The target was the bacterial ECF RNA polymerase sigma factor SigL.

Target sequence: MKNDFNLSECFDEFHRDLFRFLVKLTGDVHESEDILQDAYVRAYLKSALFNPDRGSLKNWVYKIAINIYYDRERYRAREEKAVAQYYDELYREAETGGSELNFEYSKEMINAAVMMLAPDRRAIFLLSIKTPLRDVAEILSIAEGTVKSRLFYIRKELCANLKKICEEENL

Starting binder sequence: RRRRRRLSPSELRSLQRRFEPIAERFLETGNFEDFADDADDDEIAFFASPEVLNALINFAFEMKKKGNEEIADALISFAVFLA

Predicted starting complex, target first:
């Protein structure tokens, strides 16, 4: 079980997809690199805990990466509570400095709509668009029925977010 | 100031005929793995172009207005996949 797989070679198979997933999830290339590197290290150190009878190596590494993301988001949420109160005191208005050059931002609007999802809902959704429901359930350690029902509401929220952004862009 | 090139009604119908099977397959499978496996780089670049993404989003909202909520949700999910 330990080192029955070459983790480096297996990781190369899905490295690009995992990185792309993390970039969409965090909205930050550098944070994504940090999470990916941390996931590598944890997977290597915990390799004896991997059980191929209970799931794939790919899904197991995705689970590690998502847990790192959740830990970072929980810390950020506590920090943002304090920072949000600070910003309310300093400044809440920003002048638009003549950003008249951007006419169509469908890609940016789509990405913004995804970023409006709460971290856990964002992770579930982004995972689901390239990953079969069964594997999503395995990665997240929840029942397939729960994944399915959550995705139903998350997709509705995403459409509402995109509509809101689109209406704001018409100002 | 840059304006987006408009697609003709014929071009829009042709795109919608390409979007529909993708959305229907997504409703069956829950993901875009089949599209990802079958599409080459040129096809992905075509769907990810600003004109096609805009047409995709507009079609999704049209389907939502018509009461086709699941198709609309699938099309928006496809836009996220492409972005």

All structures and binding effects described here were inferred by computation, and none was observed in an experiment.

In the first trial the binder acquired Arg2Gln and Leu53Val, and the complex was predicted to be about as stable as before. Position 2, in the N-terminal loop, had no lasting contact with the target as either residue. In helix 4, Leu53 had grazed the target's Ser106 and Lys107, while the shorter valine grazed Ile110. One marginal contact had apparently replaced another, and the starting sequence remained the working design.

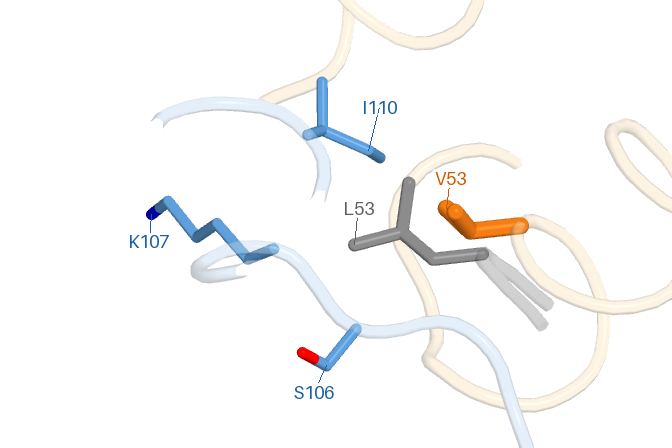
Leu53Val near the target's Ser106, Lys107 and Ile110, with the old side chain in gray, the new one in orange and target residues in blue. Throughout, dashed lines are the polar contacts of just the one model drawn; some don't hold up in repeat predictions, and the text doesn't count them.

When the binder took on Asn54Asp and Phe81Val, its modelled engagement with the target was impaired. Asn54 in helix 4 had only brushed the target's Glu104 and Ser106, whereas aspartate hydrogen-bonded to Ser106. In helix 5, Phe81 had rested against the target's Lys130, and valine met Ile129 instead. Losing the ring, or placing a negative charge near Glu104, may have outweighed the new bond. The mutations could not be judged separately, and both were discarded.

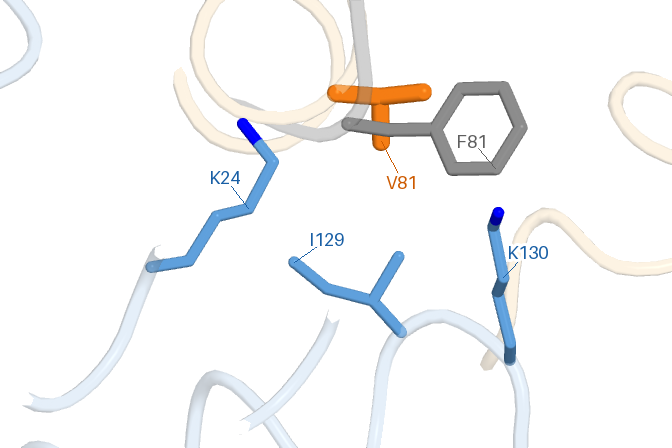
Phe81Val with the target's Lys24, Ile129 and Lys130.

The next trial introduced Arg1Ser, and its computed consequence for complex formation was negligible. The arginine at the binder's N-terminus had just reached the target's Phe103, and serine made no persistent contact. So faint a touch probably contributed little, and the working design stayed as it was.

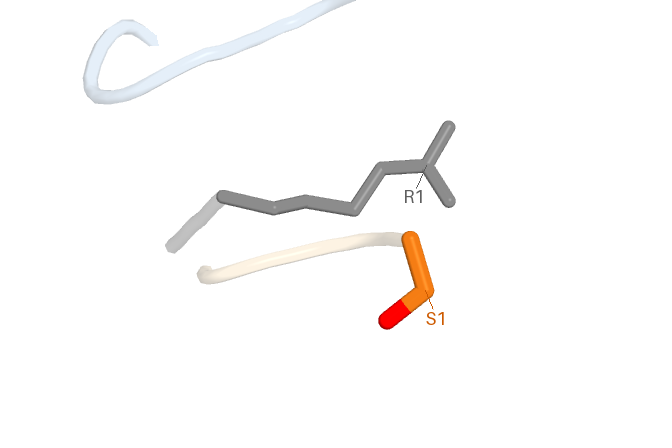
Arg1Ser, with the old binder laid onto the new pose and no target residue close enough to be drawn.

For Glu33Leu, the predicted binding verdict was favorable. Glu33, in helix 2, had skimmed the target's Lys130 and Pro132. Leucine settled against both and against Thr131, while the binder's nearby Asn31 gained contact with Ile129. A proline ring, a threonine methyl group and the hydrocarbon stem of a lysine offer a nonpolar surface, which plausibly suited leucine better than a charged glutamate. Glu33Leu entered the working design.

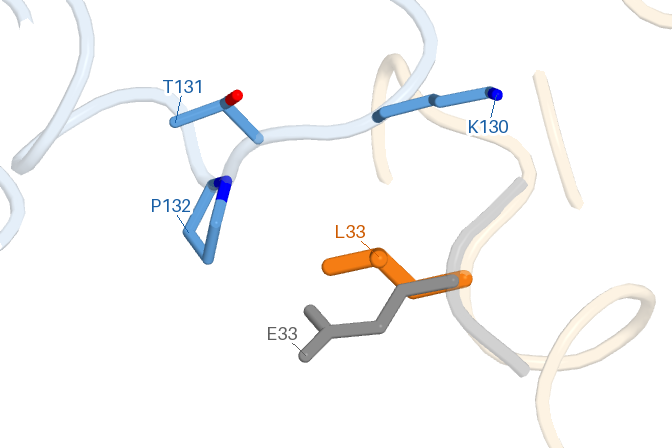
Glu33Leu beside the target's Lys130, Thr131 and Pro132.

Taken on its own, Ala79Arg appeared to disfavor binding strongly in the model. Ala79, in helix 5, had lightly touched the target's Ile110. With arginine, the binder could not be placed reliably on the target, so its new contacts were unknown. A long, charged side chain may have had no room beside this hydrophobic residue. Alanine was retained.

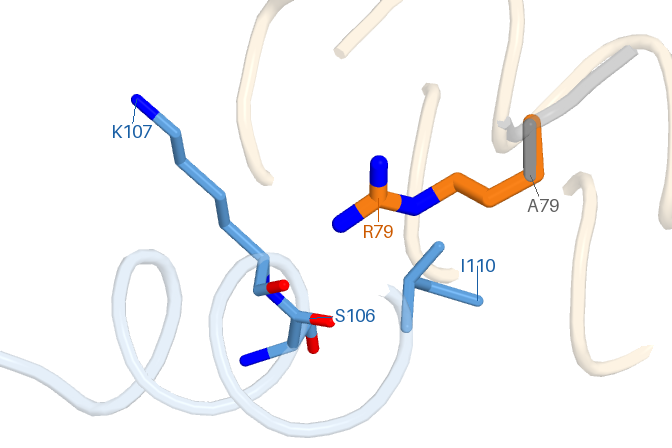
Ala79Arg with the target's Ser106, Lys107 and Ile110.

Once the binder acquired Asn31Phe, the complex was expected to be much less stable. Asn31, in the loop before helix 2, had lain against the target's Ile129 and Thr131. Phenylalanine covered Lys130, Thr131 and Pro132, and the binder's Leu33 lost its hold on those very residues. The ring seemed to have displaced a useful neighbor, showing how two hydrophobic side chains can compete for one patch. The mutation was rejected.

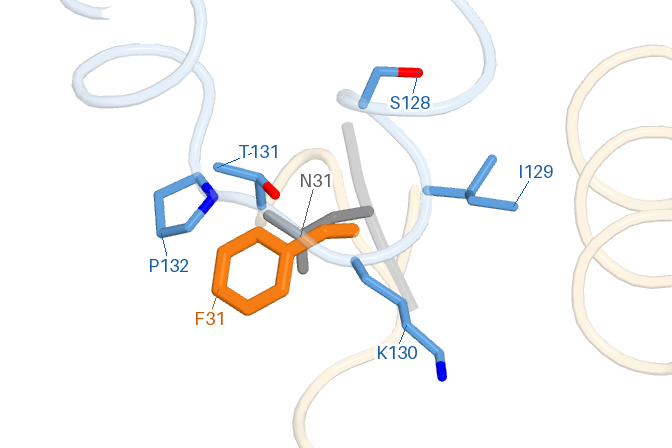
Asn31Phe alongside the target's Ser128 to Pro132.

When the binder took on Asp40Ser, its predicted engagement with the target was preserved. Neither residue at this loop position made a sustained contact with the target, which probably explained the indifference. The binder's Asn31 slipped away from the target's Thr131 at no evident cost. The working design kept Asp40.

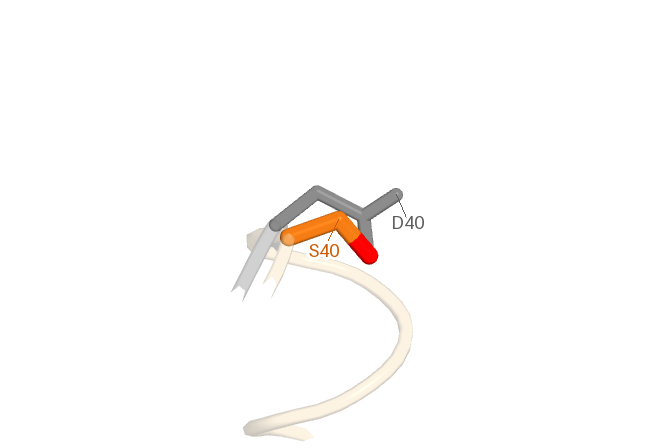
Asp40Ser, with no target residue near enough to be shown.

Leu53Tyr came next, and it made essentially no difference to modelled complex formation. In the working design, Leu53 of helix 4 leaned on the target's Lys107, and tyrosine extended this to Ser106 and Ile110. However, the binder's Ala83 lost contact with Ile110, and Asn31 with Thr131. The larger ring may simply have redistributed the packing, and it was not adopted.

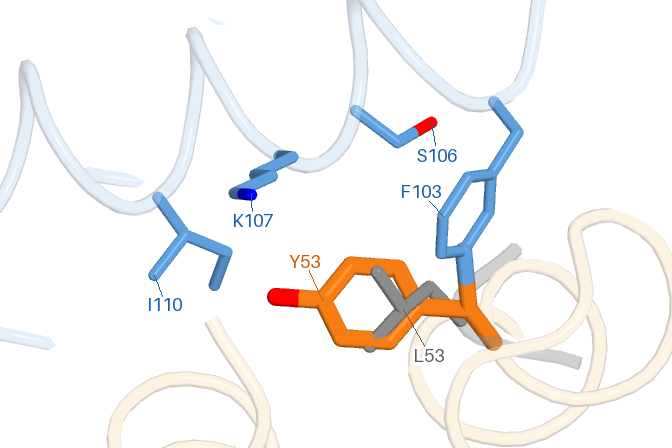
Leu53Tyr among the target's Phe103, Ser106, Lys107 and Ile110.

For Phe26Gln with Phe81Asp, the computed verdict on binding was strongly unfavorable. Phe26 in helix 1 had lain against the target's Arg155, a natural partner for an aromatic ring, while glutamine only grazed Ser128 and Ile129. Asp81 kept the phenylalanine's contact with Lys130, added a salt bridge to it and reached Ile129. Yet the binder's Asn31 lost its contacts, and the backbone hydrogen bond between its Phe32 and the target's Ile129 disappeared. Making both aromatic residues polar probably loosened this region, although neither mutation could be blamed individually. Both were dropped.

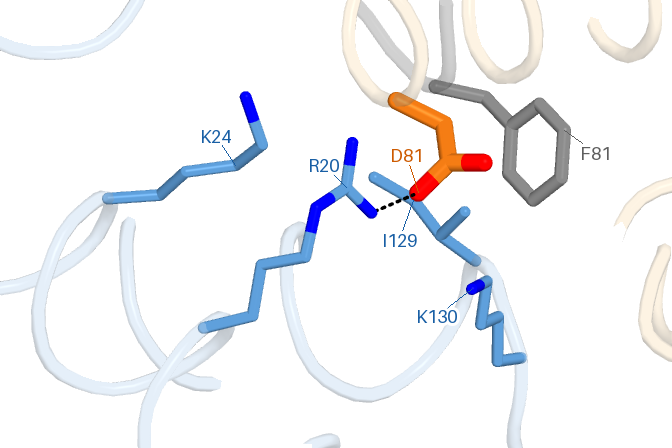
Phe81Asp with the target's Arg20, Lys24, Ile129 and Lys130.

Taken together, Arg2His and Phe61Ile appeared to weaken predicted binding greatly. Position 2 again stayed clear of the target. Phe61 in helix 4 had covered the target's Leu162 and Lys163, but isoleucine left them for Tyr105. Contact with the target's Cys159 also passed from the binder's Lys64 to its Asp73. Losing the ring's broad nonpolar face was the likelier cause, though the histidine was not tested alone. Neither mutation was kept.

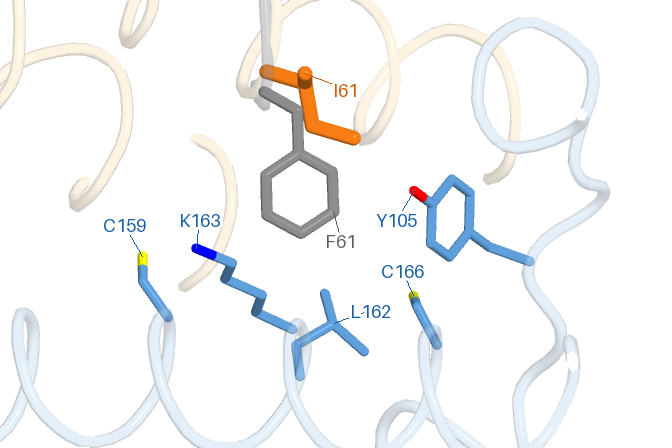
Phe61Ile with the target's Tyr105, Cys159, Leu162, Lys163 and Cys166.

After the binder acquired Lys64Asp, the modelled complex was roughly as stable as before. Lys64 in helix 4 had rested on the target's Cys159, whereas aspartate met Lys163 and formed a salt bridge with it. Charge pairs at a protein surface compete with water and often yield little, so this one may only have offset the lost packing. The working design was unchanged.

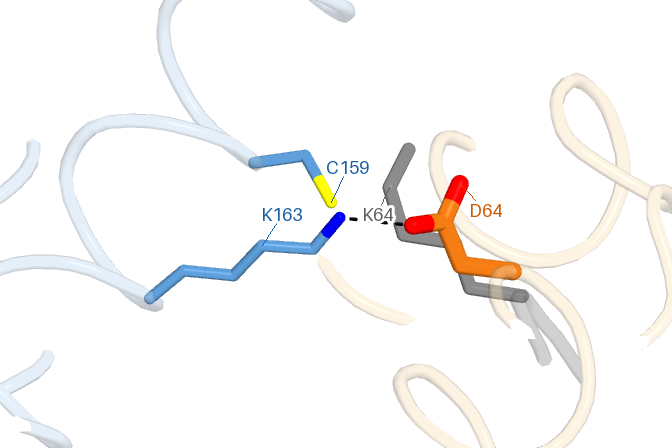
Lys64Asp near the target's Cys159 and Lys163.

When the binder took on Arg2His and Asn31Ser, its engagement with the target was predicted to be severely impaired. His2 had no stable contact, and the binder's Asp73 gained one with the target's Cys159. Where Asn31 had fitted against the target's Ile129 and Thr131, serine only brushed them and Ser128. Since Asn31 had lost its Thr131 contact harmlessly in other trials, the contacts did not fully explain so large a drop. Asparagine may have helped to shape its loop, but an effect of His2 could not be excluded. The pair was set aside.

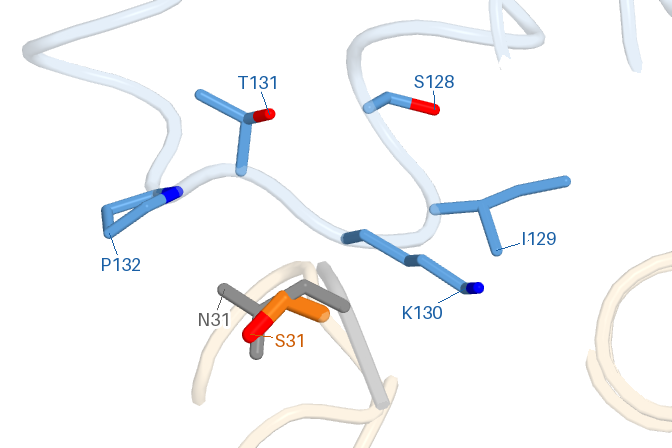
Asn31Ser next to the target's Ser128 to Pro132.

Ile57Leu and Phe81Leu were tried together, with no appreciable consequence for computed complex formation. Ile57 in helix 4 had touched the target's Ile110 and Leu162, and leucine kept both while adding Tyr105. Leu81 held on to Lys130 and reached Ile129, which the binder's Asn31 let go. Both side chains remained sizeable and hydrophobic, which probably let them fill the same roles. The working design retained Ile57 and Phe81.

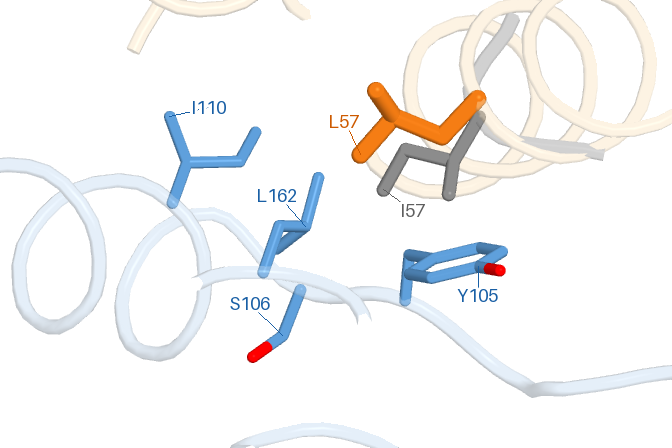
Ile57Leu with the target's Tyr105, Ser106, Ile110 and Leu162.

For Ile57Met with Ala83Gly, the predicted binding verdict was unfavorable. Methionine kept the contacts with the target's Ile110 and Leu162 and added Tyr105, as leucine had. At the binder's C-terminus, Ala83 had sat against Ile110, but glycine only skimmed Lys24 and Lys107, and the binder's Asn31 also left Thr131. The missing methyl group or the greater flexibility of either new residue could have been responsible. Neither was carried forward.

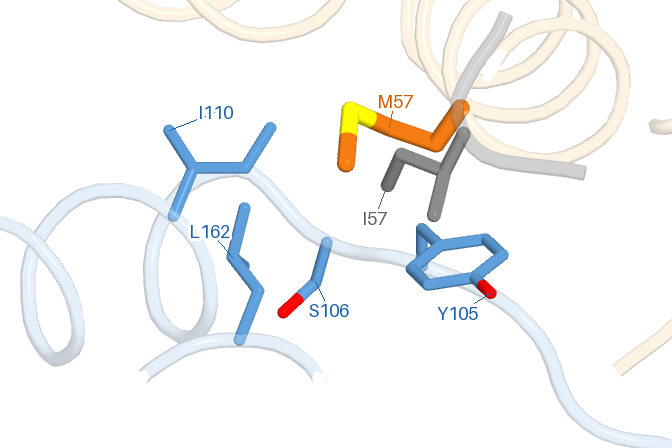
Ile57Met with the target's Tyr105, Ser106, Ile110 and Leu162.

Taken as a pair, Asp73Glu and Ser77Thr, both in helix 5, appeared to favor binding in the model. Asp73 had lain against the target's Arg155. The longer glutamate kept that contact, reached Cys159 and formed a salt bridge with Lys156. Threonine stayed on the target's Phe125, as serine had, with an extra methyl group to offer the ring. The binder's Phe81 gained contact with Ile129, while Asn31 lost its packing on Ile129 and Thr131, and Phe32 its packing on Ile129. Longer reach toward a positive charge and a snugger nonpolar fit were both plausible benefits, and the trial could not separate them. Both mutations joined the working design.

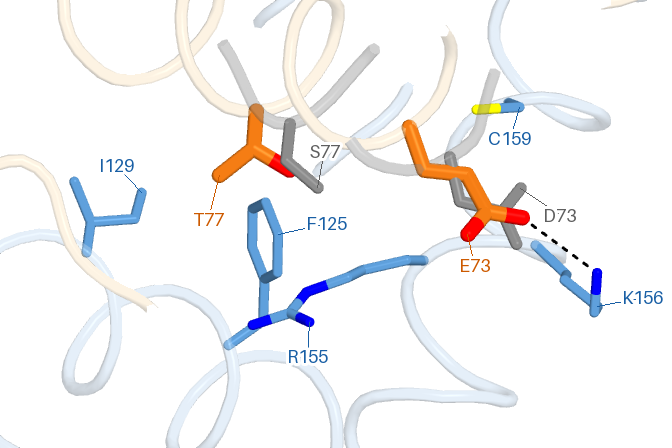
Asp73Glu and Ser77Thr with the target's Phe125, Ile129, Arg155, Lys156 and Cys159.

Once the binder acquired Phe32Ile and Leu33Tyr, the complex was expected to be far less stable. The backbone of Phe32, in the loop before helix 2, had hydrogen-bonded to that of the target's Ile129, but isoleucine retained only a faint touch. Leu33 had covered the target's Lys130 and Pro132, while tyrosine met Lys130 alone. Because a backbone bond does not use the side chain, its loss suggested that the loop had shifted, through either mutation or both. The pair was rejected.

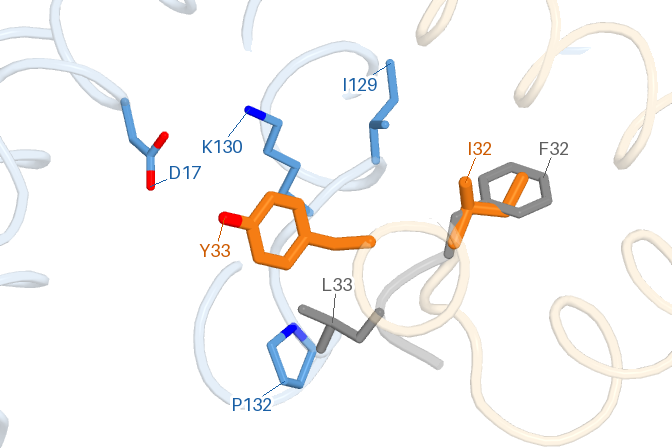
Phe32Ile and Leu33Tyr with the target's Asp17, Ile129, Lys130 and Pro132.

When the binder took on Thr77Gln, its modelled engagement with the target was greatly impaired. Thr77 in helix 5 had rested on the target's Phe125. Glutamine kept that contact, added Ile129 and hydrogen-bonded to Ser128 and Arg155, so the contacts alone did not explain the loss. Its longer side chain may have crowded a site that accommodated serine and threonine, or the new bonds may not have repaid the cost of removing water from its amide. Threonine stayed.

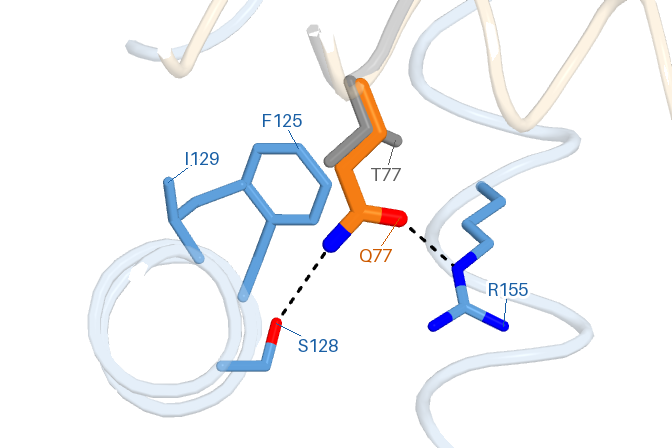
Thr77Gln among the target's Phe125, Ser128, Ile129 and Arg155.

The best design overall carried Glu33Leu, Asp73Glu and Ser77Thr. It was predicted to bind far better than the starting sequence, and its interface was modelled with confidence.

Final binder sequence: RRRRRRLSPSELRSLQRRFEPIAERFLETGNFLDFADDADDDEIAFFASPEVLNALINFAFEMKKKGNEEIAEALITFAVFLA

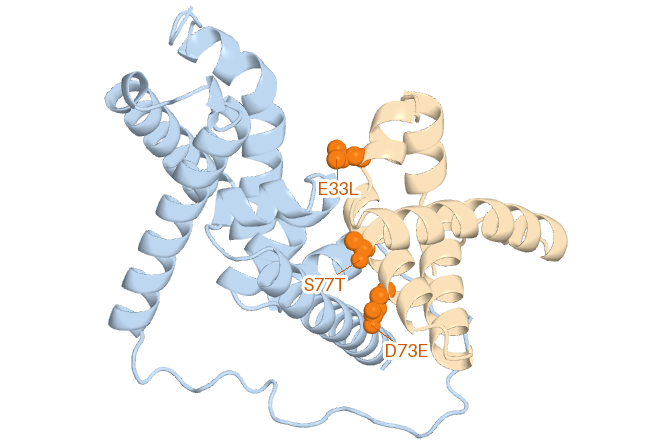
The whole final complex, with the target in pale blue, the binder in pale orange and the side chains that differ from the start as orange spheres.

The predictions favored a hydrophobic center built from the binder's helices 4 and 5. Ile57, Phe61, Ile76 and Val80 together covered the target's Tyr105, Ile110, Val114, Phe125, Leu158, Cys159 and Leu162, although positions 76 and 80 were never varied. Position 61 seemed to need its aromatic ring, while leucines at 57 and 81 were tolerated together. Compact residues suited the positions facing the target's Phe125 and Ile110, namely threonine at 77, alanine at 79 and, less certainly, alanine at 83.

Around that center, the models favored leucine at binder position 33 against the target's Lys130 and Pro132, with Asn31 and Phe32 left in place and the backbone bond to Ile129 intact. The target's basic Arg155 and Lys156 were met by the binder's aromatic Phe26 and acidic Glu69 and Glu73. Binder positions 1, 40, 53 and 64 accepted the changes tried without gain.

The predictions argued against long side chains at binder positions 77 and 79, a bulky residue at 31 that competed with Leu33, and polar replacements for Phe26 and Phe81 together. Added hydrogen bonds and salt bridges were no guarantee of improvement, and the favored changes were those that filled out an existing contact with a side chain of modest size.